A helical minibinder against a CheB/CheR fusion protein from Bryocella elongata

The starting design was an 82-residue minibinder that laid its first and third helices against a chemotaxis-family two-component CheB/CheR fusion protein from Bryocella elongata, possibly a single domain of the full protein. All structures and binding changes described here came from computational modelling of the interface, and none was measured.

Target sequence: MTTDTKARPGQGPLASKRALVADGSTSTRELLCTILEDNGMQVQAVCCWSCVPAAALKFSPDVILLDVSWFNAESPAMLADLRSIPQCGAVPLIALAPTALYPEPHSMAEAGFAAVLPKPITPQSLRRIVLRQLAGAA

Starting design: MNRRERRRLLREIFRIQDEFDEELDENPNDAFDDFRDLDRKLKKMYRKAKRKKDDDVEFFEVVLDINEVYFSEFEEKKRELQ

Computed backbone of the complex, before any changes:
């Protein structure tokens, strides 16, 4: 159940799905891209929230992973802008949180995030949460 | 390291972490040996990168933070098994 041999790229449940990653850390972006691409996903990464709406419009992601370390009073407006893009109105947003306790998970749900993934992010935790969100969005 | 080298190292790290996680319930001490060796290697590389003020410092911090999750699982499992 939790220990299945990893499917070959292009054949697993994540294969051909598109992920957009936004995180200010070059190392975190590289980590996430490597994990997701090894699972057969097409991945685009941006370094900041201001790049997300334009990237999402161009890329049409199936899931968006957003670093919320900088979540602030302007963040709800940024999320509303993203949601106003027709391709992104129902795309699940996963919050990449600096700890399990901050930002508080309930407040992330109120802001419109479908799930919260606390750092440090392991390959297993990333695969599990992305798969769950893609299954729920279908 | 360049991008290709970092990705190759990440895939080696992921493989050893996956093997560790799969074997933890049945053979926790055996699973730990390979993981411990990886962690020691990464810490040595991290210390070298810090001394040289290398661009790879953050990379090693990220991967070592992940390893701490696996260490915590091992210590918890070890306490349960006695």
């Amino acid at each position: 159940m939790t220990t299945d041999t990893k499917a070959r790229p292009g054949q697993g449940p994540l294969a051909s799905k598109r992920a957009l990653v936004a995180d200010g850390s070059t190392s975190t972006r590289e980590l996430l891209c490597t994990i997701l691409e090894d699972n057969g996903m097409q991945v685009q990464a941006v370094c900041c929230w201001s790049c997300v709406p334009a990237a999402a419009l161009k890329f049409s992601p199936d899931v968006i992973l957003l670093d919320v370390s900088w979540f602030n009073a302007e963040s709800p407006a940024m999320l509303a802008d993203l949601r106003s893009i027709p391709q992104c109105g129902a795309v699940p947003l996963i919050a990449l949180a600096p700890t399990a306790l901050y930002p508080e998970p309930h407040s992330m749900a109120e802001a419109g995030f479908a799930a919260v993934l606390p750092k440090p992010i392991t390959p297993q935790s990333l695969r599990r949460i992305v798969l769950r969100q893609l299954a729920g969005a279908a | 390291m360049n991008r290709r080298e970092r990705r190759r190292l990440l895939r080696e790290i992921f493989r050893i972490q996956d093997e560790f996680d799969e074997e933890l319930d049945e053979n926790p001490n055996d699973a730990f040996d390979d993981f411990r060796d990886l962690d020691r290697k990464l810490k040595k590389m991290y210390r070298k990168a810090k001394r040289k003020k290398d661009d790879d410092v953050e990379f090693f911090e990220v991967v070592l933070d992940i390893n701490e999750v696996y260490f915590s699982e091992f210590e918890e499992k070890k306490r349960e098994l006695q």

On the binder's first helix, L10 rested against target L31 and T34, and F14 lay among target L31, T34, I35 and P123. Binder R6, R7 and R11 formed salt bridges with target E30, E37 and D38 respectively, while binder D18 paired with target R127. On the third helix, E58 and the backbone of F59 hydrogen-bonded to target S25 and S27 respectively. Binder D65, I66, V69 and Y70 covered the target loop from P120 to T122, with I66 also reaching L31. This was the first working design, and a mutant replaced it only by improving on it in the prediction.

The mutation D21P, in the binder's first helix, was predicted to weaken binding. The aspartate had only grazed target Q124, and the proline made no lasting contact. Elsewhere, binder F14 lost its packing against target T34, and binder I66 and V69 lost theirs against target T122. Proline lacks the backbone amide hydrogen that a helix needs, so it may have distorted the helix and shifted the binder's seating.

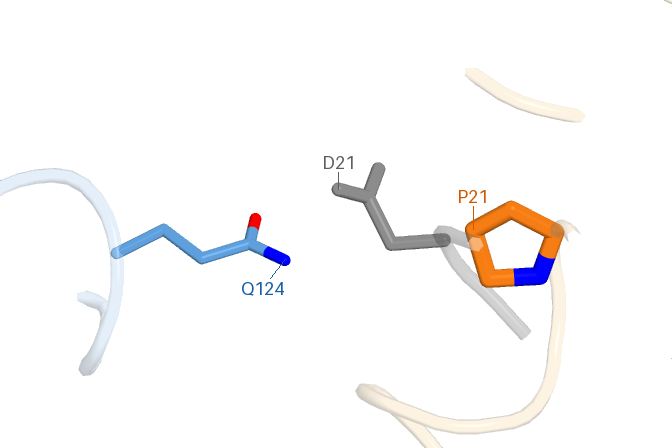
D21P beside target Q124, with the old side chain in gray, the new one in orange and target residues in blue. Throughout, dashed lines are the polar contacts of just the one model drawn; some don't hold up in repeat predictions, and the text doesn't count them.

With F14Y, computed binding went down sharply. The tyrosine still lay against target T34, I35 and P123 but no longer reached L31. It differs from phenylalanine only by a hydroxyl group, which probably fitted poorly among these largely nonpolar side chains and displaced the ring. The working design kept F14.

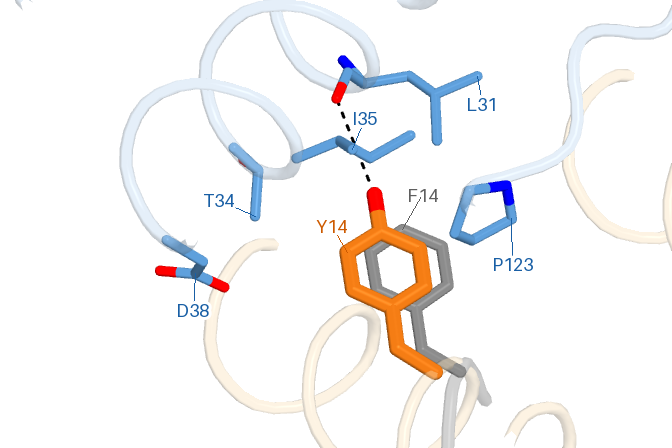
F14Y with target L31, T34, I35, D38 and P123.

The F71L mutant, altered in the third helix, came out ahead in the prediction and became the working design. Neither phenylalanine nor leucine made steady contact with the target, so the contacts did not explain the gain. An indirect effect on the packing of the binder's own helices was one possibility.

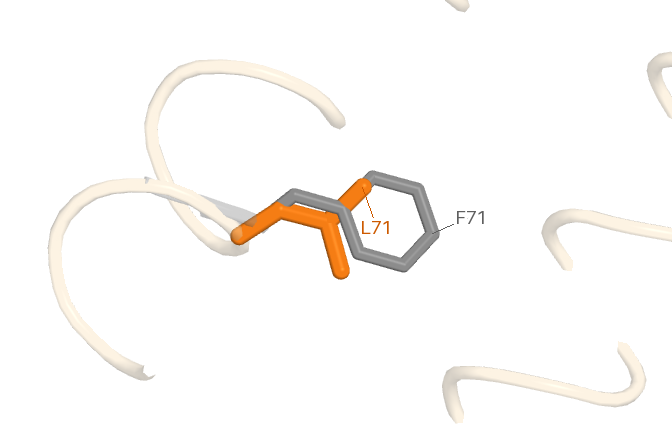
F71L, with no target residue close enough to be drawn.

L10I, in the first helix, made the modelled interaction much weaker. Isoleucine retained the leucine's contacts with target L31 and T34 and added one with E30, so lost contacts could not account for the result. The two residues are the same size, but isoleucine branches next to the backbone, which may have suited both the helix and the target surface less well.

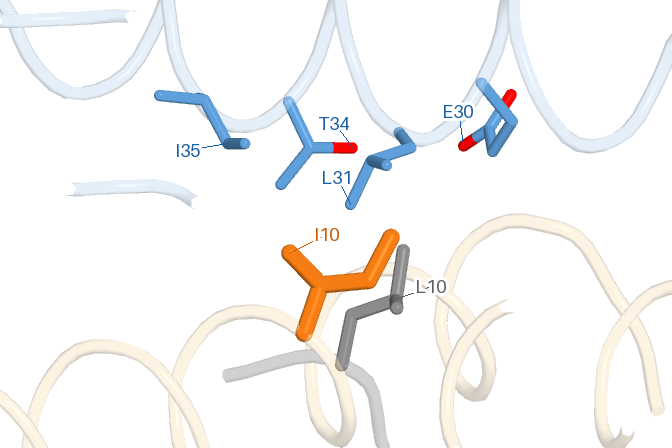
L10I with target E30, L31, T34 and I35.

The F14R mutant was expected to be a far weaker binder. Phenylalanine had nestled against target L31, I35 and P123, whereas with arginine the model could not place the binder reliably, leaving no new contacts to interpret. A charged group would plausibly be costly to bury in that hydrophobic patch.

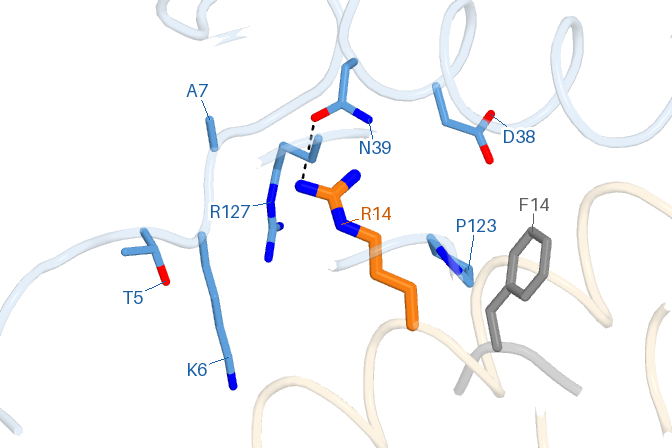
F14R with target T5, K6, A7, D38, N39, P123 and R127.

I66M, in the third helix, was predicted to strengthen binding. Methionine kept the isoleucine's contacts with target L31 and T122 and gave up the one with I121. Meanwhile, binder R11 came to rest against target T34, and binder V62 against target S27. The flexible, unbranched side chain may have let both helices settle more snugly. The working design now carried I66M together with F71L.

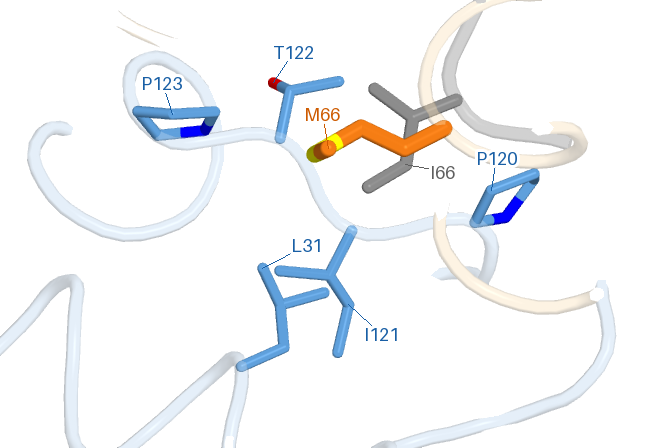
I66M with target L31, P120, I121, T122 and P123.

R7K left computed binding essentially unchanged and was not adopted. Lysine preserved the first helix's salt bridge to target E37, as might be expected from an exchange of positive residues. Nearby, binder R3 gained a salt bridge to target E30, while binder R6 stopped packing against that glutamate.

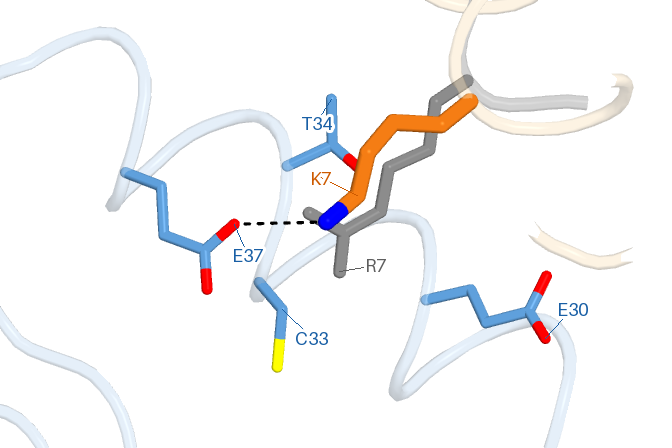
R7K with target E30, C33, T34 and E37.

For M66F, the prediction put the mutant far behind the working design. The methionine had fitted against target L31 and T122, but phenylalanine yielded no trustworthy arrangement of the complex. All three residues tried here were hydrophobic, which suggested that shape mattered and that a broad, rigid ring was too bulky for the space.

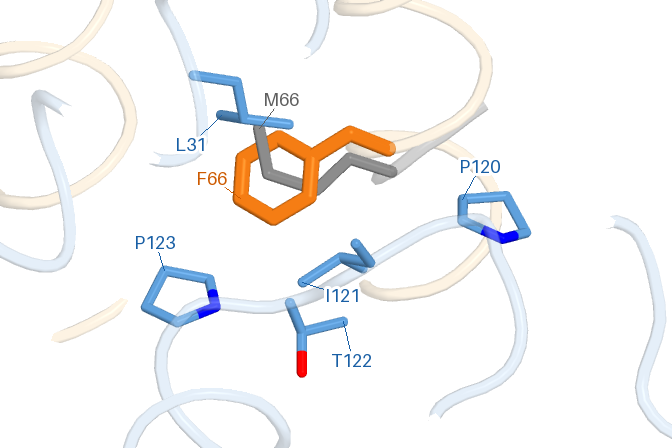
M66F with target L31, P120, I121, T122 and P123.

Under F14L, the modelled interaction got weaker, though less severely than with tyrosine or arginine. Leucine held on to target I35 and P123 and touched T34, but lost L31. Binder Q17 and M66 gained contact with target P123, and binder Y70 with target Q124, while several contacts involving binder R6, R11 and E58 disappeared. Leucine seemed to supply suitable nonpolar chemistry without filling the site as the phenyl ring had.

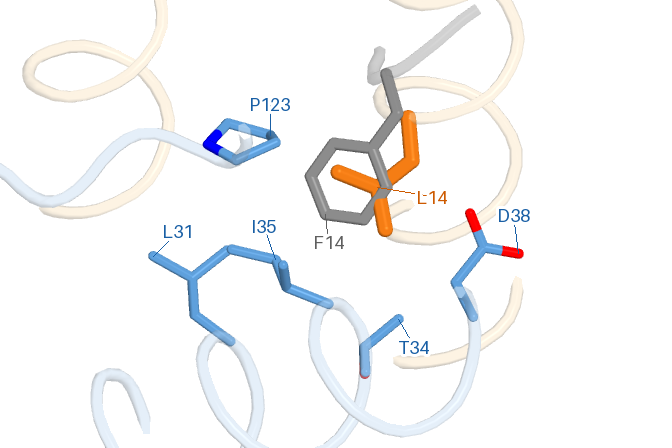
F14L with target L31, T34, I35, D38 and P123.

Y70D, in the third helix, was predicted to weaken binding greatly. The tyrosine had lain against target T122, whereas the short aspartate only skimmed T122 and Q124. Binder D21 and E58 also lost hydrogen bonds to target Q124 and S27 respectively, and binder R11 left target T34. Replacing a large ring with a small charged group probably removed useful cover from the target loop.

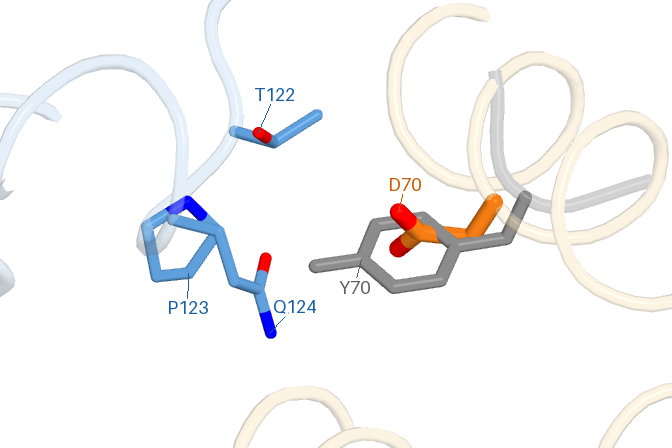
Y70D with target T122, P123 and Q124.

The D21E mutant came out level with the working design and was not kept. By this stage D21 hydrogen-bonded to target Q124, and the longer glutamate made no steady contact. Binder Y70 shifted from target T122 to Q124, binder M66 reached target P123, and binder E73 formed a salt bridge with target R128. The original hydrogen bond thus appeared replaceable, consistent with proline's earlier penalty arising from the backbone.

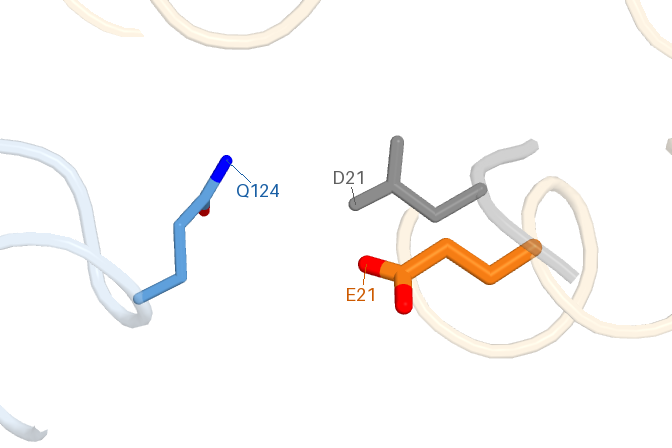
D21E beside target Q124.

R6K, near the start of the first helix, had no appreciable effect on predicted binding, and R6 stayed. The arginine had both packed and paired with target E30, while the lysine made no persistent contact. Binder R3 and R7 formed salt bridges to E30 instead, suggesting that neighboring positive residues could stand in for one another.

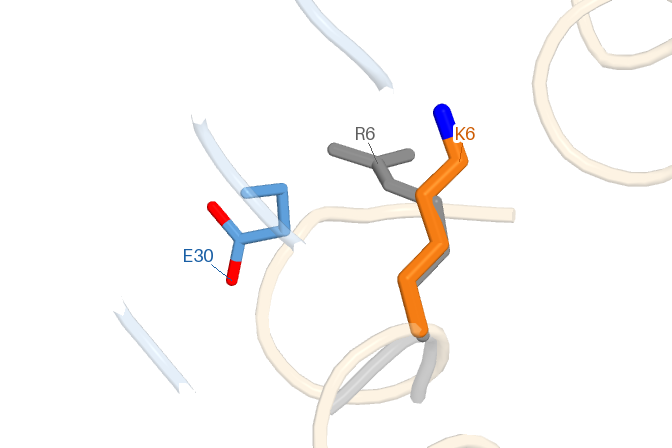
R6K beside target E30.

With V69I, the modelled interaction was about as strong as before. Both side chains, projecting from the third helix, rested on target P120 and T122. There was apparently room for an extra carbon but little to gain from it, and the working design retained valine.

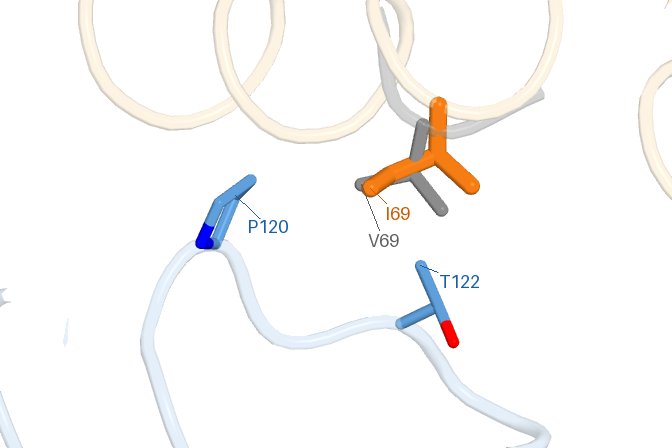
V69I with target P120 and T122.

V62A sent computed binding steeply down. This third-helix valine had sat against target S27, which the smaller alanine scarcely reached. Binder E58 also lost its hydrogen bond to S27, and a salt bridge gained between binder D18 and target R127 did not compensate. Removing the valine's bulk probably left a gap where the binder met the start of the target helix.

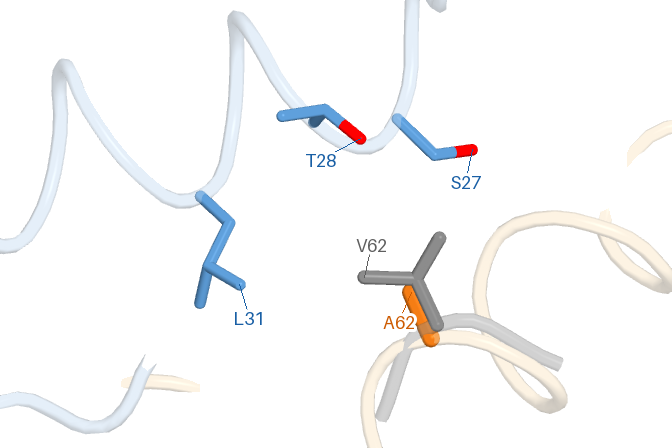
V62A with target S27, T28 and L31.

The charge reversal E58R was predicted to bind about as well as the working design, which it did not replace. The third-helix glutamate had hydrogen-bonded to target S25 and S27, whereas arginine merely brushed S27. The hydrogen bond to target Q124 also passed from binder D21 to D18. The bonds made by E58 therefore seemed to contribute little, making their loss an unlikely explanation for the penalties in other mutants.

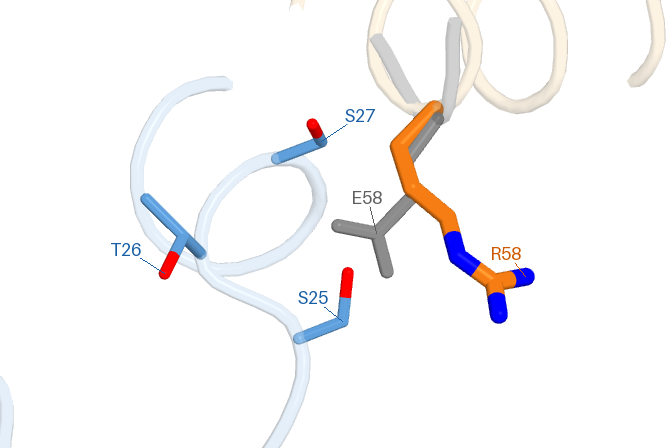
E58R with target S25, T26 and S27.

F14E was expected to produce a much weaker binder. Glutamate kept contact with target P123, lost L31 and I35, and brought its negative charge close to target D38. Lost hydrophobic packing and charge repulsion probably both contributed. Since arginine had also fared very badly, the site appeared to disfavor charge of either sign.

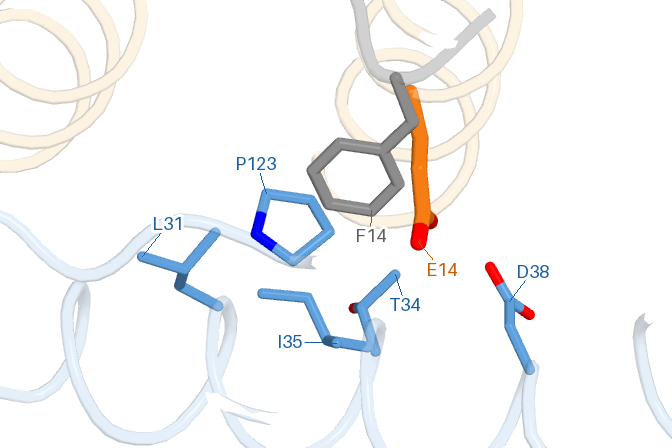
F14E with target L31, T34, I35, D38 and P123.

After R7Q, computed binding held roughly steady, and the mutation was not carried forward. The neutral glutamine gave up the salt bridge to target E37 and lay only loosely near T34 and E37, while binder R6 again lost its packing against target E30. Taken with the lysine result, this suggested that position 7 did not need a positive charge.

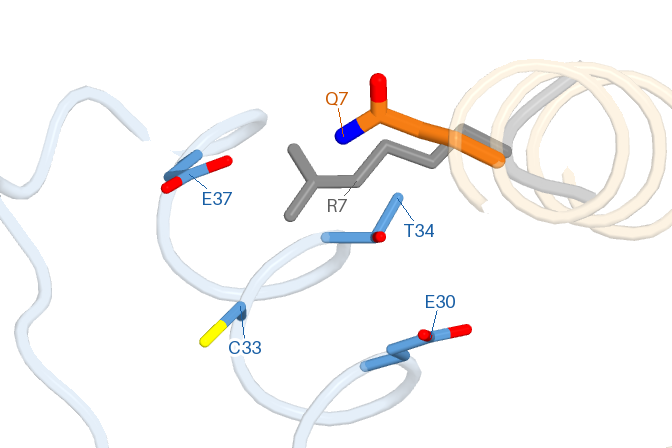
R7Q with target E30, C33, T34 and E37.

F14Y, now made in the design carrying I66M and F71L, came out far behind in the prediction. The tyrosine hydrogen-bonded to target D38 and lay against D38 and P123, but left L31 and I35. Binder D18 gained a salt bridge to target R127, and binder M66 reached target P123. The new interactions apparently could not repay the loss of nonpolar packing, and tyrosine had now been strongly disfavored in both backgrounds.

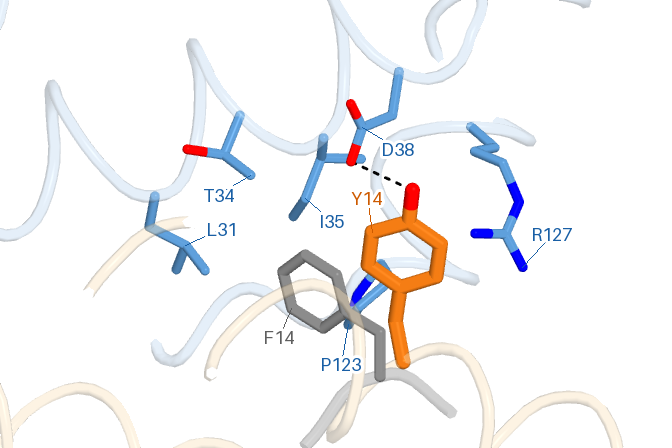
F14Y with target L31, T34, I35, D38, P123 and R127.

The best design overall was the one carrying F71L and I66M. Its interface was modelled with confidence, and it was expected to be a much stronger binder than the starting design.

Final design: MNRRERRRLLREIFRIQDEFDEELDENPNDAFDDFRDLDRKLKKMYRKAKRKKDDDVEFFEVVLDMNEVYLSEFEEKKRELQ

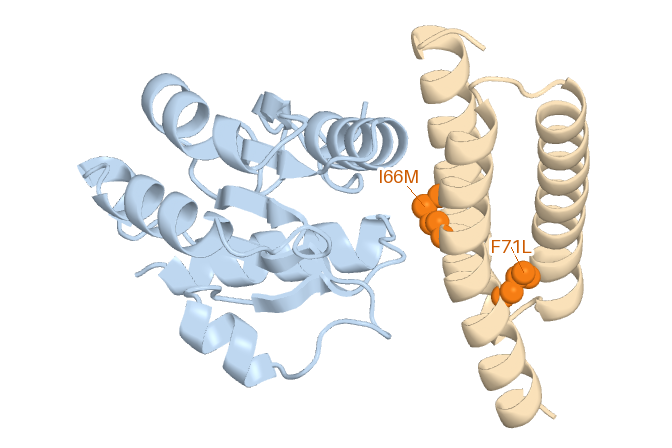
The whole final complex, with the target in pale blue, the binder in pale orange and the side chains that differ from the start as orange spheres.

Around the edge of this interface, the predictions favored no particular side chain among those tried. Single mutations at binder positions 6, 7 and 58 removed salt bridges or hydrogen bonds at little computed cost, and position 69 accepted valine or isoleucine. Position 21 took either acidic residue but not proline. Away from the target, leucine was preferred to phenylalanine at position 71, for reasons the contacts did not reveal.

At the center, the predictions favored closely fitted, mostly nonpolar side chains over target L31, I35 and the P120 to P123 stretch. Binder position 14 called for phenylalanine, position 10 for leucine against target L31 and T34, and position 66 for a flexible methionine against target L31 and T122. Position 62 needed the bulk of valine at target S27, and position 70 favored tyrosine beside target T122. The changes to avoid were a hydroxyl, a charge or a smaller side chain at 14, branching next to the backbone at 10, a phenyl ring at 66, and trimming 62 to alanine or 70 to aspartate.